# Reading a minibinder interface against a VapC toxin

The target is a VapC family toxin from a type II toxin-antitoxin system of Alphaproteobacteria.

Target sequence, possibly one domain of the protein: MRRASNAEGVPAPLVLLDTNVIVAALAEAHEHHRPSLALFAAEPPLNMAVAAHCYAEAFTTLTRRGLSVPFQWPPGEAWAALESVASVTRLVGLSPAQSFEAVRDFSASGQIGARIYDHMIGRAASACGAKILVTWNIGHFPRLGDGLEARTPIEVLAA

Starting minibinder, 69 residues: SAEELIRQILDTIDLYGEALADAERIIRIDGLPELNKRRIAFLLPMAGRYPRRIARLTEAAIEEIERRQ

Backbone model:
Amino acid sequence: MRRASNAEGVPAPLVLLDTNVIVAALAEAHEHHRPSLALFAAEPPLNMAVAAHCYAEAFTTLTRRGLSVPFQWPPGEAWAALESVASVTRLVGLSPAQSFEAVRDFSASGQIGARIYDHMIGRAASACGAKILVTWNIGHFPRLGDGLEARTPIEVLAA
Amino acid sequence: SAEELIRQILDTIDLYGEALADAERIIRIDGLPELNKRRIAFLLPMAGRYPRRIARLTEAAIEEIERRQ
């Protein structure tokens, strides 16, 4: 008789999924589709979290005309897919105060533009106690704090 | 090119088989009935997209072959 290994007194480490991993897992034409989807079928099951903000980013990507990956999903189909991600992951996020502080801290770093979204995802991973931030954009996360590291889906599945 | 489209069709067929095999494996895991149900409910609708993609790629490949004539 086999019980869930996660419940044997040592829970699986929490991993947080970046938006690009979620989009890749849902979009069958995406170049990274297979390894991203494989996270959801891993054995033993992964302890996966998604930041609330990442759902808004994923929705935007799935429903808009993109230059590289023009998805243009119907809004209802995009929501149904994201709802299914939420059904198998833990919903996490920054509090209003944490979100406001993240913008202030980002401003002091000298970084600009859309890199703020990477900053916010990294802070959400730290705030929820994740050990791994799962992303295809490793280079976007060079300065994660102690105990948190960025890995690709392939690297996660190989461990 | 038609050759690239055919390769994408074959890859999508493999993805479909992989998703079905994963669902079959997950249904046999003891001790996790609620998680297994949610994982299968996620995977099977996702697998339903592969036949539609195969159909779209097949139509595109036929059009490309006809355009060459």

The target's site combines nonpolar residues (L26, L37, F40, V85, V88) with charged ones (E28, R34, E43, E77), mostly on helices. The binder meets it with two helices joined by a loop.

Every structure and outcome here is computed, and none is measured in a laboratory. Mutations are always in the binder, and each variant is built on the current lead, at first the starting design.

## 1. Positions 49 and 53

Are R to Y at position 49 and R to K at position 53 expected to enhance or reduce affinity?

Prediction: Reduce it greatly. The variant has no reliable placement on the target. In the lead, R49 forms salt bridges with target E28 and E77, while R53 rests against E28 and A29. Lysine keeps a positive charge but tyrosine does not, so losing the R49 bridges is a plausible cause.

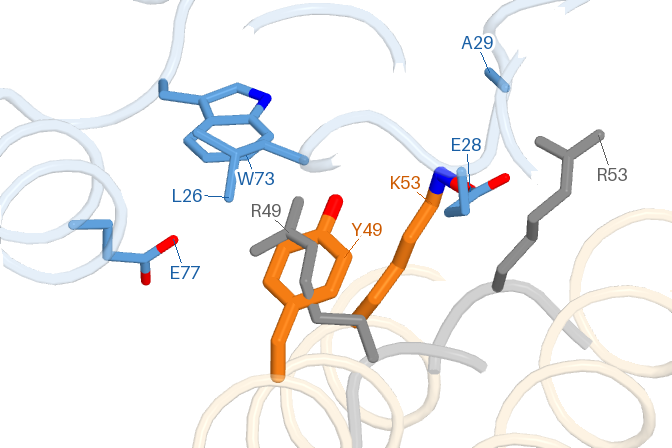
R to Y at 49 and R to K at 53 near target E28, W73 and E77, with old side chains gray, new ones orange and target residues blue. Throughout, dashed lines are the polar contacts of just the one model drawn; the text follows the consensus of the predictions, so the two can differ.

## 2. Positions 22 and 32

With D to K at position 22 and L to I at position 32, is the variant predicted to bind more tightly than the current lead?

Prediction: No, far less tightly, and its position is uncertain. D22 lies against target A41, and loop residue L32 has no regular contact. The charge reversal may matter, but the contacts offer no clear explanation.

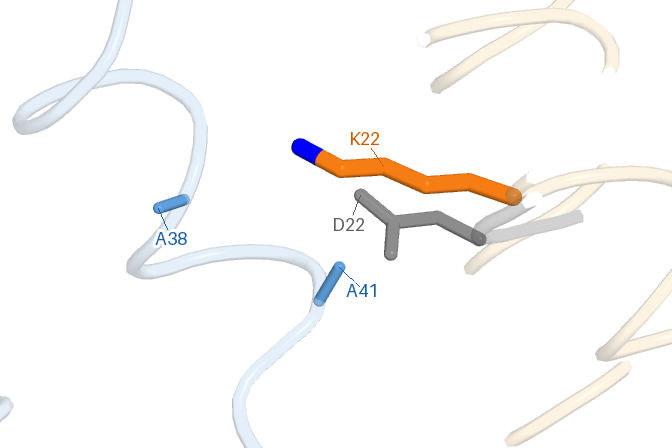
D to K at 22 near target A38 and A41.

## 3. Positions 25 and 35

Do R to I at position 25 and L to V at position 35 raise predicted binding?

Prediction: They don't; they lower it sharply, leaving no dependable complex. R25 hydrogen-bonds to the target's A41 backbone and pairs with E43, and an isoleucine side chain can do neither. Valine also has less reach than L35, which touches target P45.

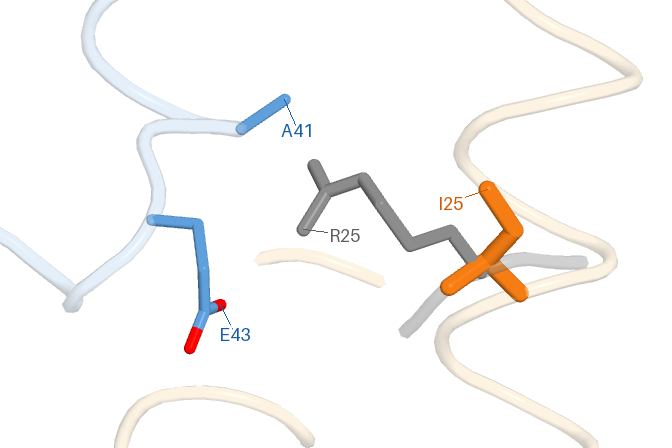
R to I at 25 near target A41 and E43, with the variant laid onto the earlier design's pose.

## 4. Positions 25 and 30

Are R to K at position 25 and D to E at position 30 expected to enhance or reduce affinity?

Prediction: Reduce it greatly, with no convincing fit. Both mutations preserve charge, and D30 has no lasting target contact. Lysine may be unable to engage target A41 and E43 together as arginine's broad guanidinium group does.

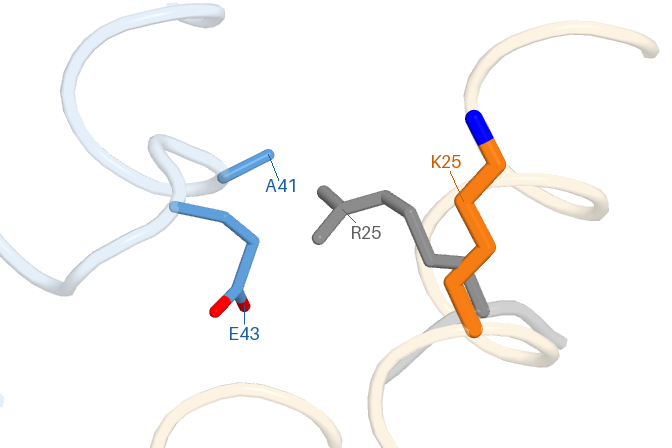
R to K at 25 near target A41 and E43.

## 5. Positions 46 and 53

With M to Y at position 46 and R to L at position 53, is tighter binding predicted?

Prediction: No, it is weaker. M46 touches target L26, H33 and L37; Y46 keeps the latter two, reaches E28 and hydrogen-bonds to the L26 backbone. L53 leaves E28 and A29 for L37, A38 and A41. The binder shifts, and its D11 and L15 lose their hold on target R34, which may outweigh the gains.

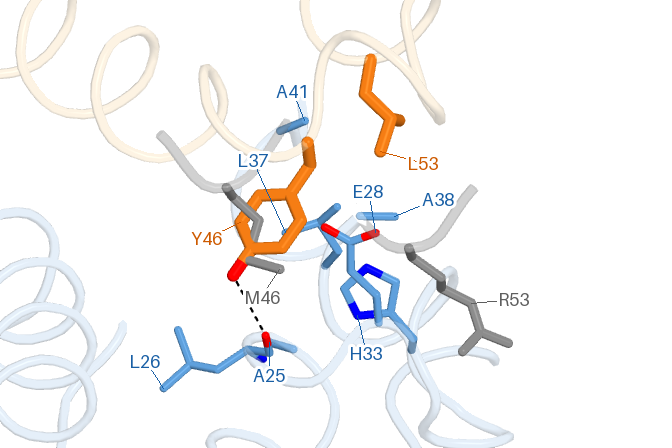
M to Y at 46 and R to L at 53 near target L26, E28, H33 and L37.

## 6. Positions 34 and 37

Do E to D at position 34 and K to R at position 37 raise predicted binding?

Prediction: They do, and this variant becomes the current lead. Both charges are preserved, and neither position touches the target consistently before or after, so the contacts leave the gain unexplained.

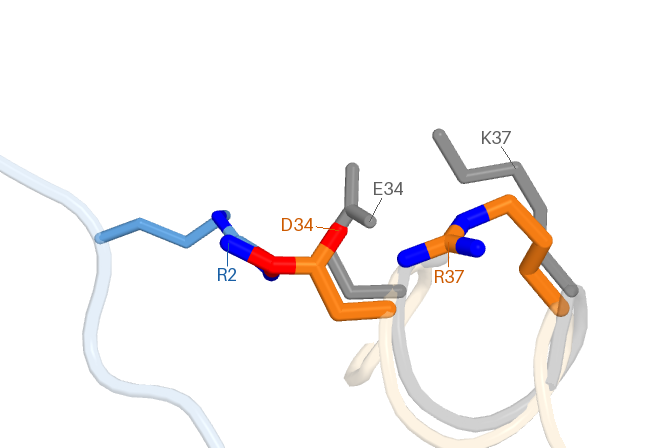
E to D at 34 and K to R at 37, with target R2.

## 7. Positions 22 and 45

Are D to E at position 22 and P to Y at position 45 expected to enhance or reduce affinity?

Prediction: Enhance it, and both are carried forward. E22 stays against target A41. Where the binder's proline made no stable contact, Y45 lies on target A81 and S84 and hydrogen-bonds to the A81 backbone. Such small residues leave room for a ring, and removing proline may also steady the helix. Binder R39 gains a salt bridge to E43, while Y50 loses its packing against H33.

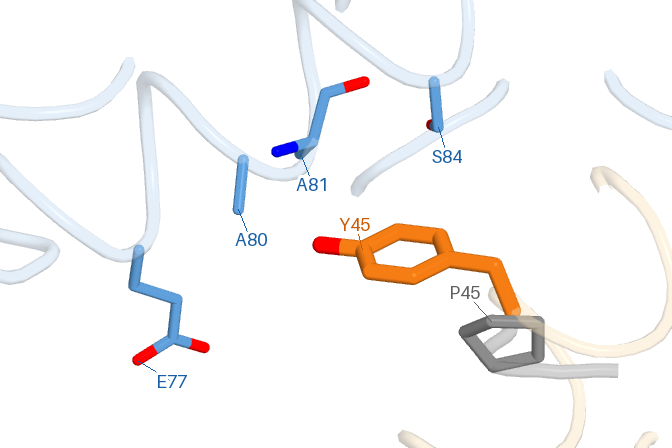
P to Y at 45 near target A80, A81 and S84.

## 8. Positions 34 and 35

With D to Y at position 34 and L to W at position 35, is the variant predicted to bind more tightly than the current lead?

Prediction: No, less tightly. Position 34 still has no regular partner. W35 trades leucine's contact with target P45 for R2 and V88, suggesting that the large ring fits the original spot poorly.

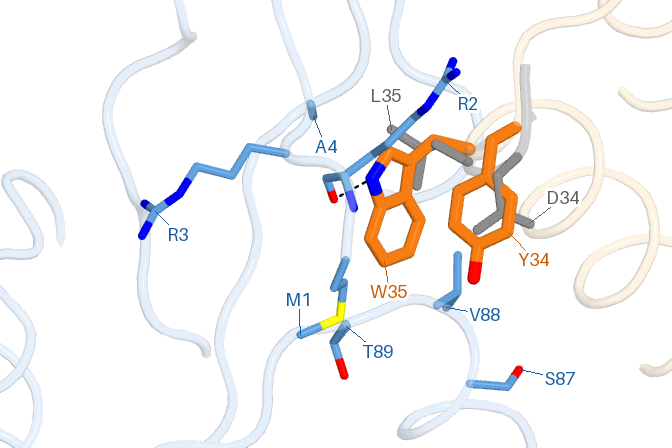
D to Y at 34 and L to W at 35 near target R2, S87 and V88.

## 9. Positions 11 and 39

Do D to E at position 11 and R to E at position 39 raise predicted binding?

Prediction: They don't; it falls steeply, and no trustworthy pose remains. D11 pairs with target R34, as glutamate could in principle. R39 bridges to E43 and hydrogen-bonds to the F40 and A42 backbone. Glutamate here would face a like charge and could not donate those bonds, making it the likelier culprit.

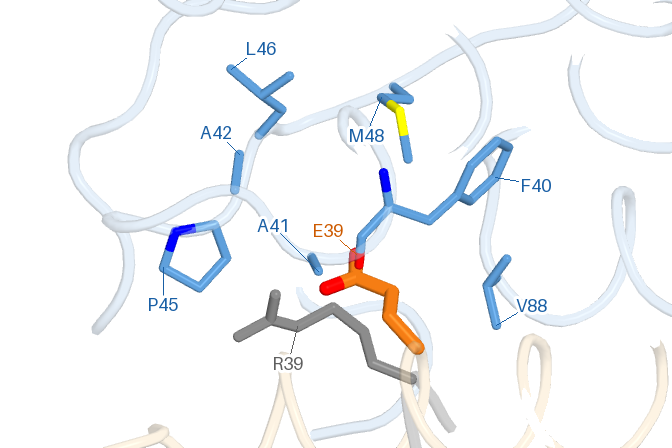
R to E at 39 near target F40, A42 and P45.

## 10. Positions 32 and 51

Are L to K at position 32 and P to A at position 51 expected to enhance or reduce affinity?

Prediction: Enhance it, giving a new current lead. Unlike leucine, K32 settles against target P45. Position 51 stays out of contact, though alanine suits a helix better than proline. Binder R53 gains a salt bridge to E28 and leaves A29, and R25 packs less against E43. Either mutation could be responsible.

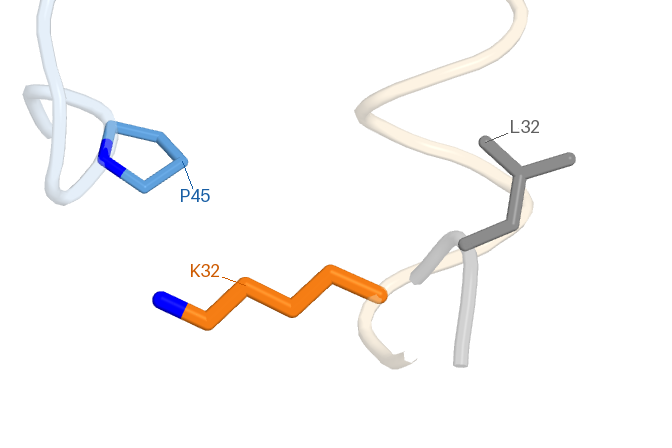
L to K at 32 near target P45, with the old binder laid onto the new pose.

## 11. Positions 22 and 66

With E to D at position 22 and E to K at position 66, is tighter binding predicted?

Prediction: No, it is about as tight, so the lead stays. Either acid at 22 touches target A41, and position 66 has no partner in either form. This suggests that tyrosine supplied the gain in variant 7.

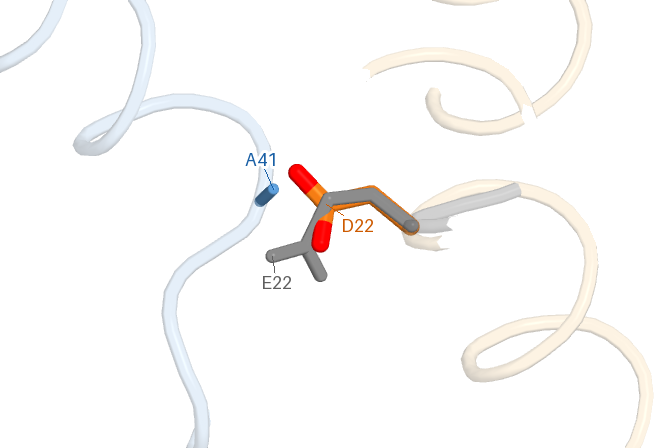
E to D at 22 beside target A41.

## 12. Positions 8 and 62

Do Q to M at position 8 and I to R at position 62 raise predicted binding?

Prediction: They don't; binding is essentially flat, and neither is kept. Neither position engages the target before or after, which probably explains the tolerance.

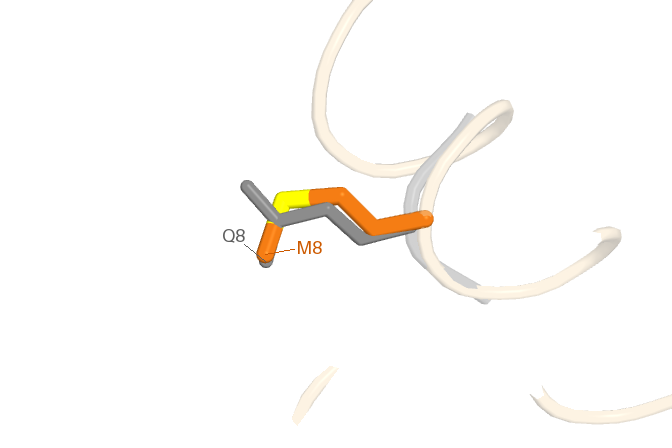
Q to M at 8, with no target residue close enough to draw.

## 13. Positions 42 and 49

Are F to Y at position 42 and R to I at position 49 expected to enhance or reduce affinity?

Prediction: Reduce it greatly, leaving the binder's placement unresolved. F42 nestles among target L26, L37, F40, S84, V85 and V88, a largely nonpolar patch where a hydroxyl may be unwelcome. Isoleucine also cannot make R49's salt bridges to E28 and E77.

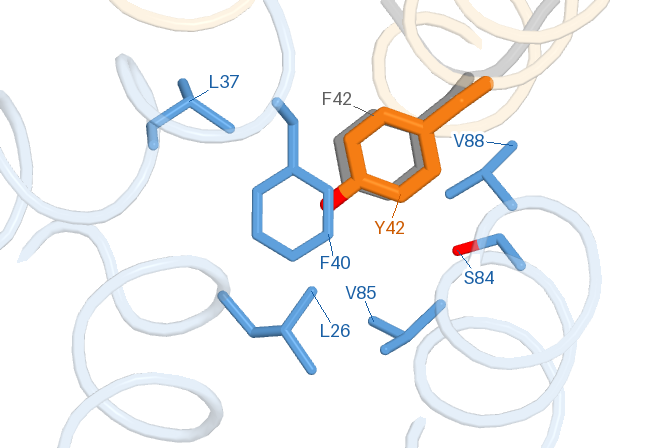
F to Y at 42 among target L26, L37, F40 and V85.

## 14. Positions 22 and 39

With E to L at position 22 and R to Q at position 39, is the variant predicted to bind more tightly than the current lead?

Prediction: No, far less tightly. L22 still touches target A41. Q39 keeps the hydrogen bond to the F40 backbone but loses A42, E43 and P45, probably because glutamine is shorter and neutral. A new bridge from binder D14 to target R34 does not compensate.

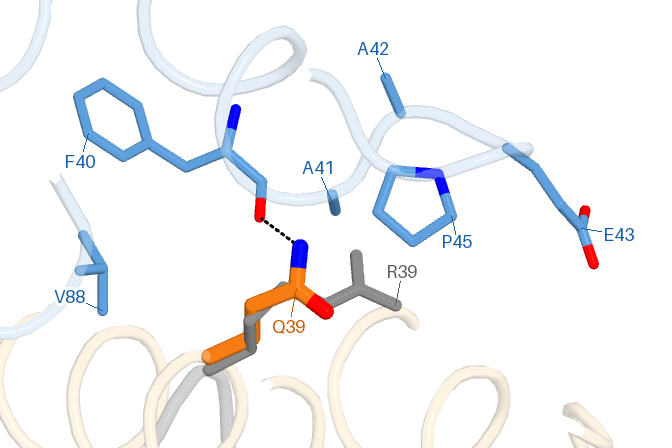
R to Q at 39 near target F40, A42, E43 and P45.

## 15. Positions 38 and 49

Do R to K at position 38 and R to D at position 49 raise predicted binding?

Prediction: They don't; they lower it. K38 touches target V88 but gives up arginine's hydrogen bond to the S87 backbone. D49 loses the salt bridges and the W73 contact, and places a negative charge near E28, where repulsion is likely.

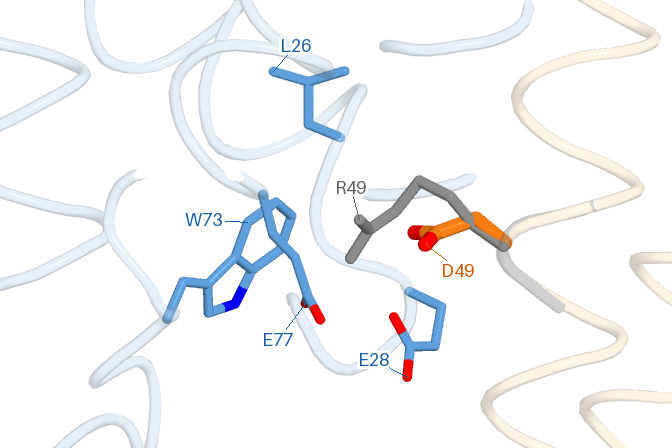
R to D at 49 near target E28, W73 and E77.

## 16. Positions 25 and 36

Are R to K at position 25 and N to T at position 36 expected to enhance or reduce affinity?

Prediction: Reduce it. K25 holds neither target A41 nor E43, and T36 loses asparagine's faint contact with P45. Together with variant 4, this suggests that charge alone is insufficient at 25.

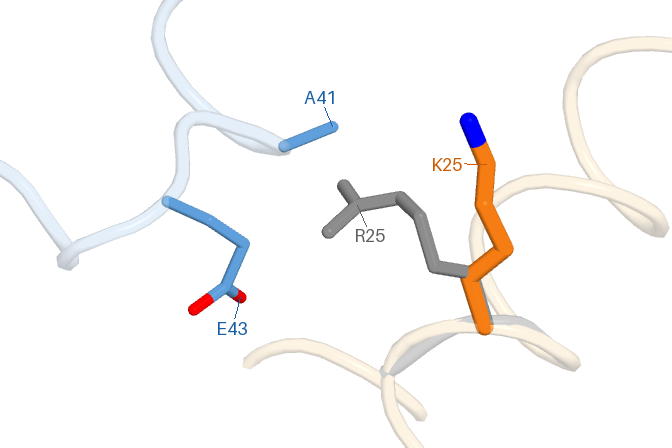
R to K at 25 beside target A41 and E43.

## 17. Positions 42 and 46

With F to I at position 42 and M to D at position 46, is tighter binding predicted?

Prediction: No, it is far weaker, with no credible arrangement. Isoleucine probably cannot cover the patch that F42 fills, and aspartate puts a charge where M46 meets the target's nonpolar L26.

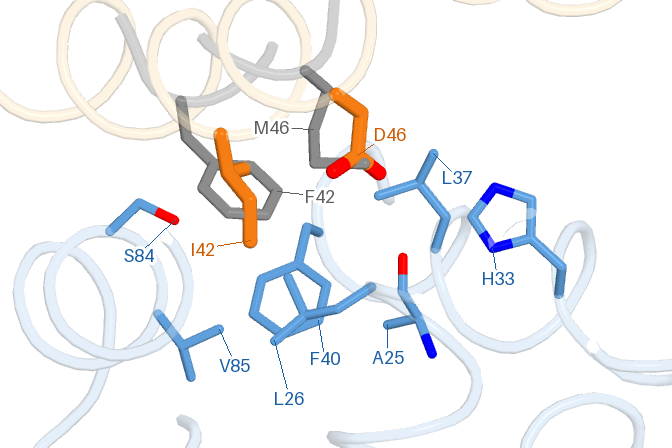
F to I at 42 and M to D at 46 near target L26, L37 and F40.

## 18. Positions 35 and 42

Do L to M at position 35 and F to N at position 42 raise predicted binding?

Prediction: They don't; it drops sharply, and the pose is uncertain. Methionine might preserve L35's contact with target P45, but small, polar asparagine seems a poor substitute for F42 among nonpolar neighbors.

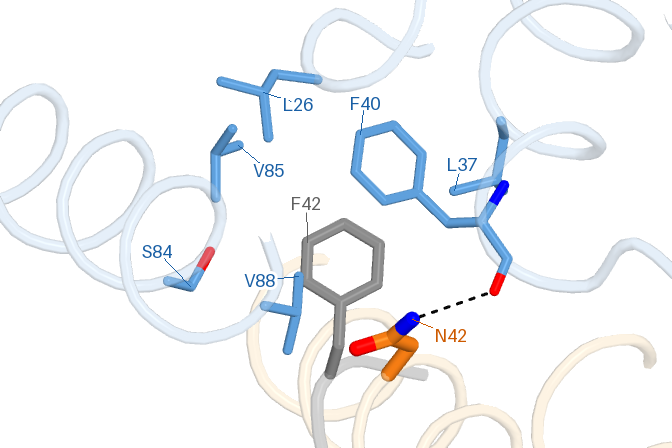
F to N at 42 among target L26, L37, F40 and V85.

## What this target wants

The best design is variant 10, which has a confidently modelled interface and is predicted to bind far better than the start. It carries E22, K32, D34, R37, Y45 and A51.

Final sequence: SAEELIRQILDTIDLYGEALAEAERIIRIDGKPDLNRRRIAFLLYMAGRYARRIARLTEAAIEEIERRQ

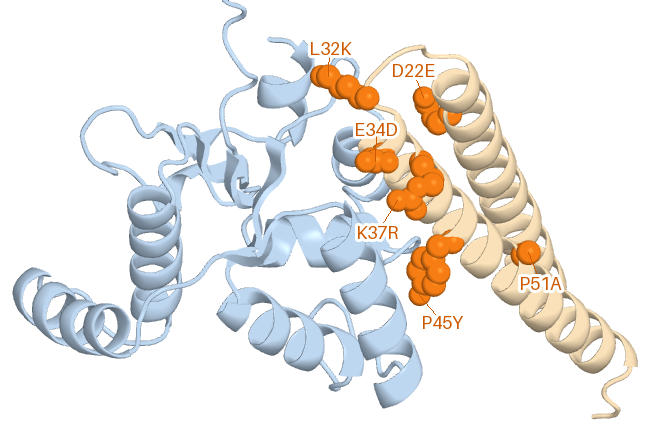
The final complex, with the target pale blue, the binder pale orange and side chains that differ from the start as orange spheres.

Because mutations come in pairs, preferences at single positions are inferences. The predictions favor a nonpolar center: phenylalanine at binder position 42 in the patch around target L37, F40 and V85, methionine at 46 against L26, and leucine at 35 against P45. Tyrosine at 45 extends the interface to target A81 and S84.

Around this center, they favor arginines that reach acids and backbone oxygens: 25 and 39 near target E43, 49 between E28 and E77, 53 beside E28, and 38 at S87. Binder L15 and E18 hold target R34, and either acid serves at 22.

The predictions argue against acids at 39, 46 or 49, lysine in place of arginine at 25, tryptophan at 35, and smaller or more polar side chains at 42.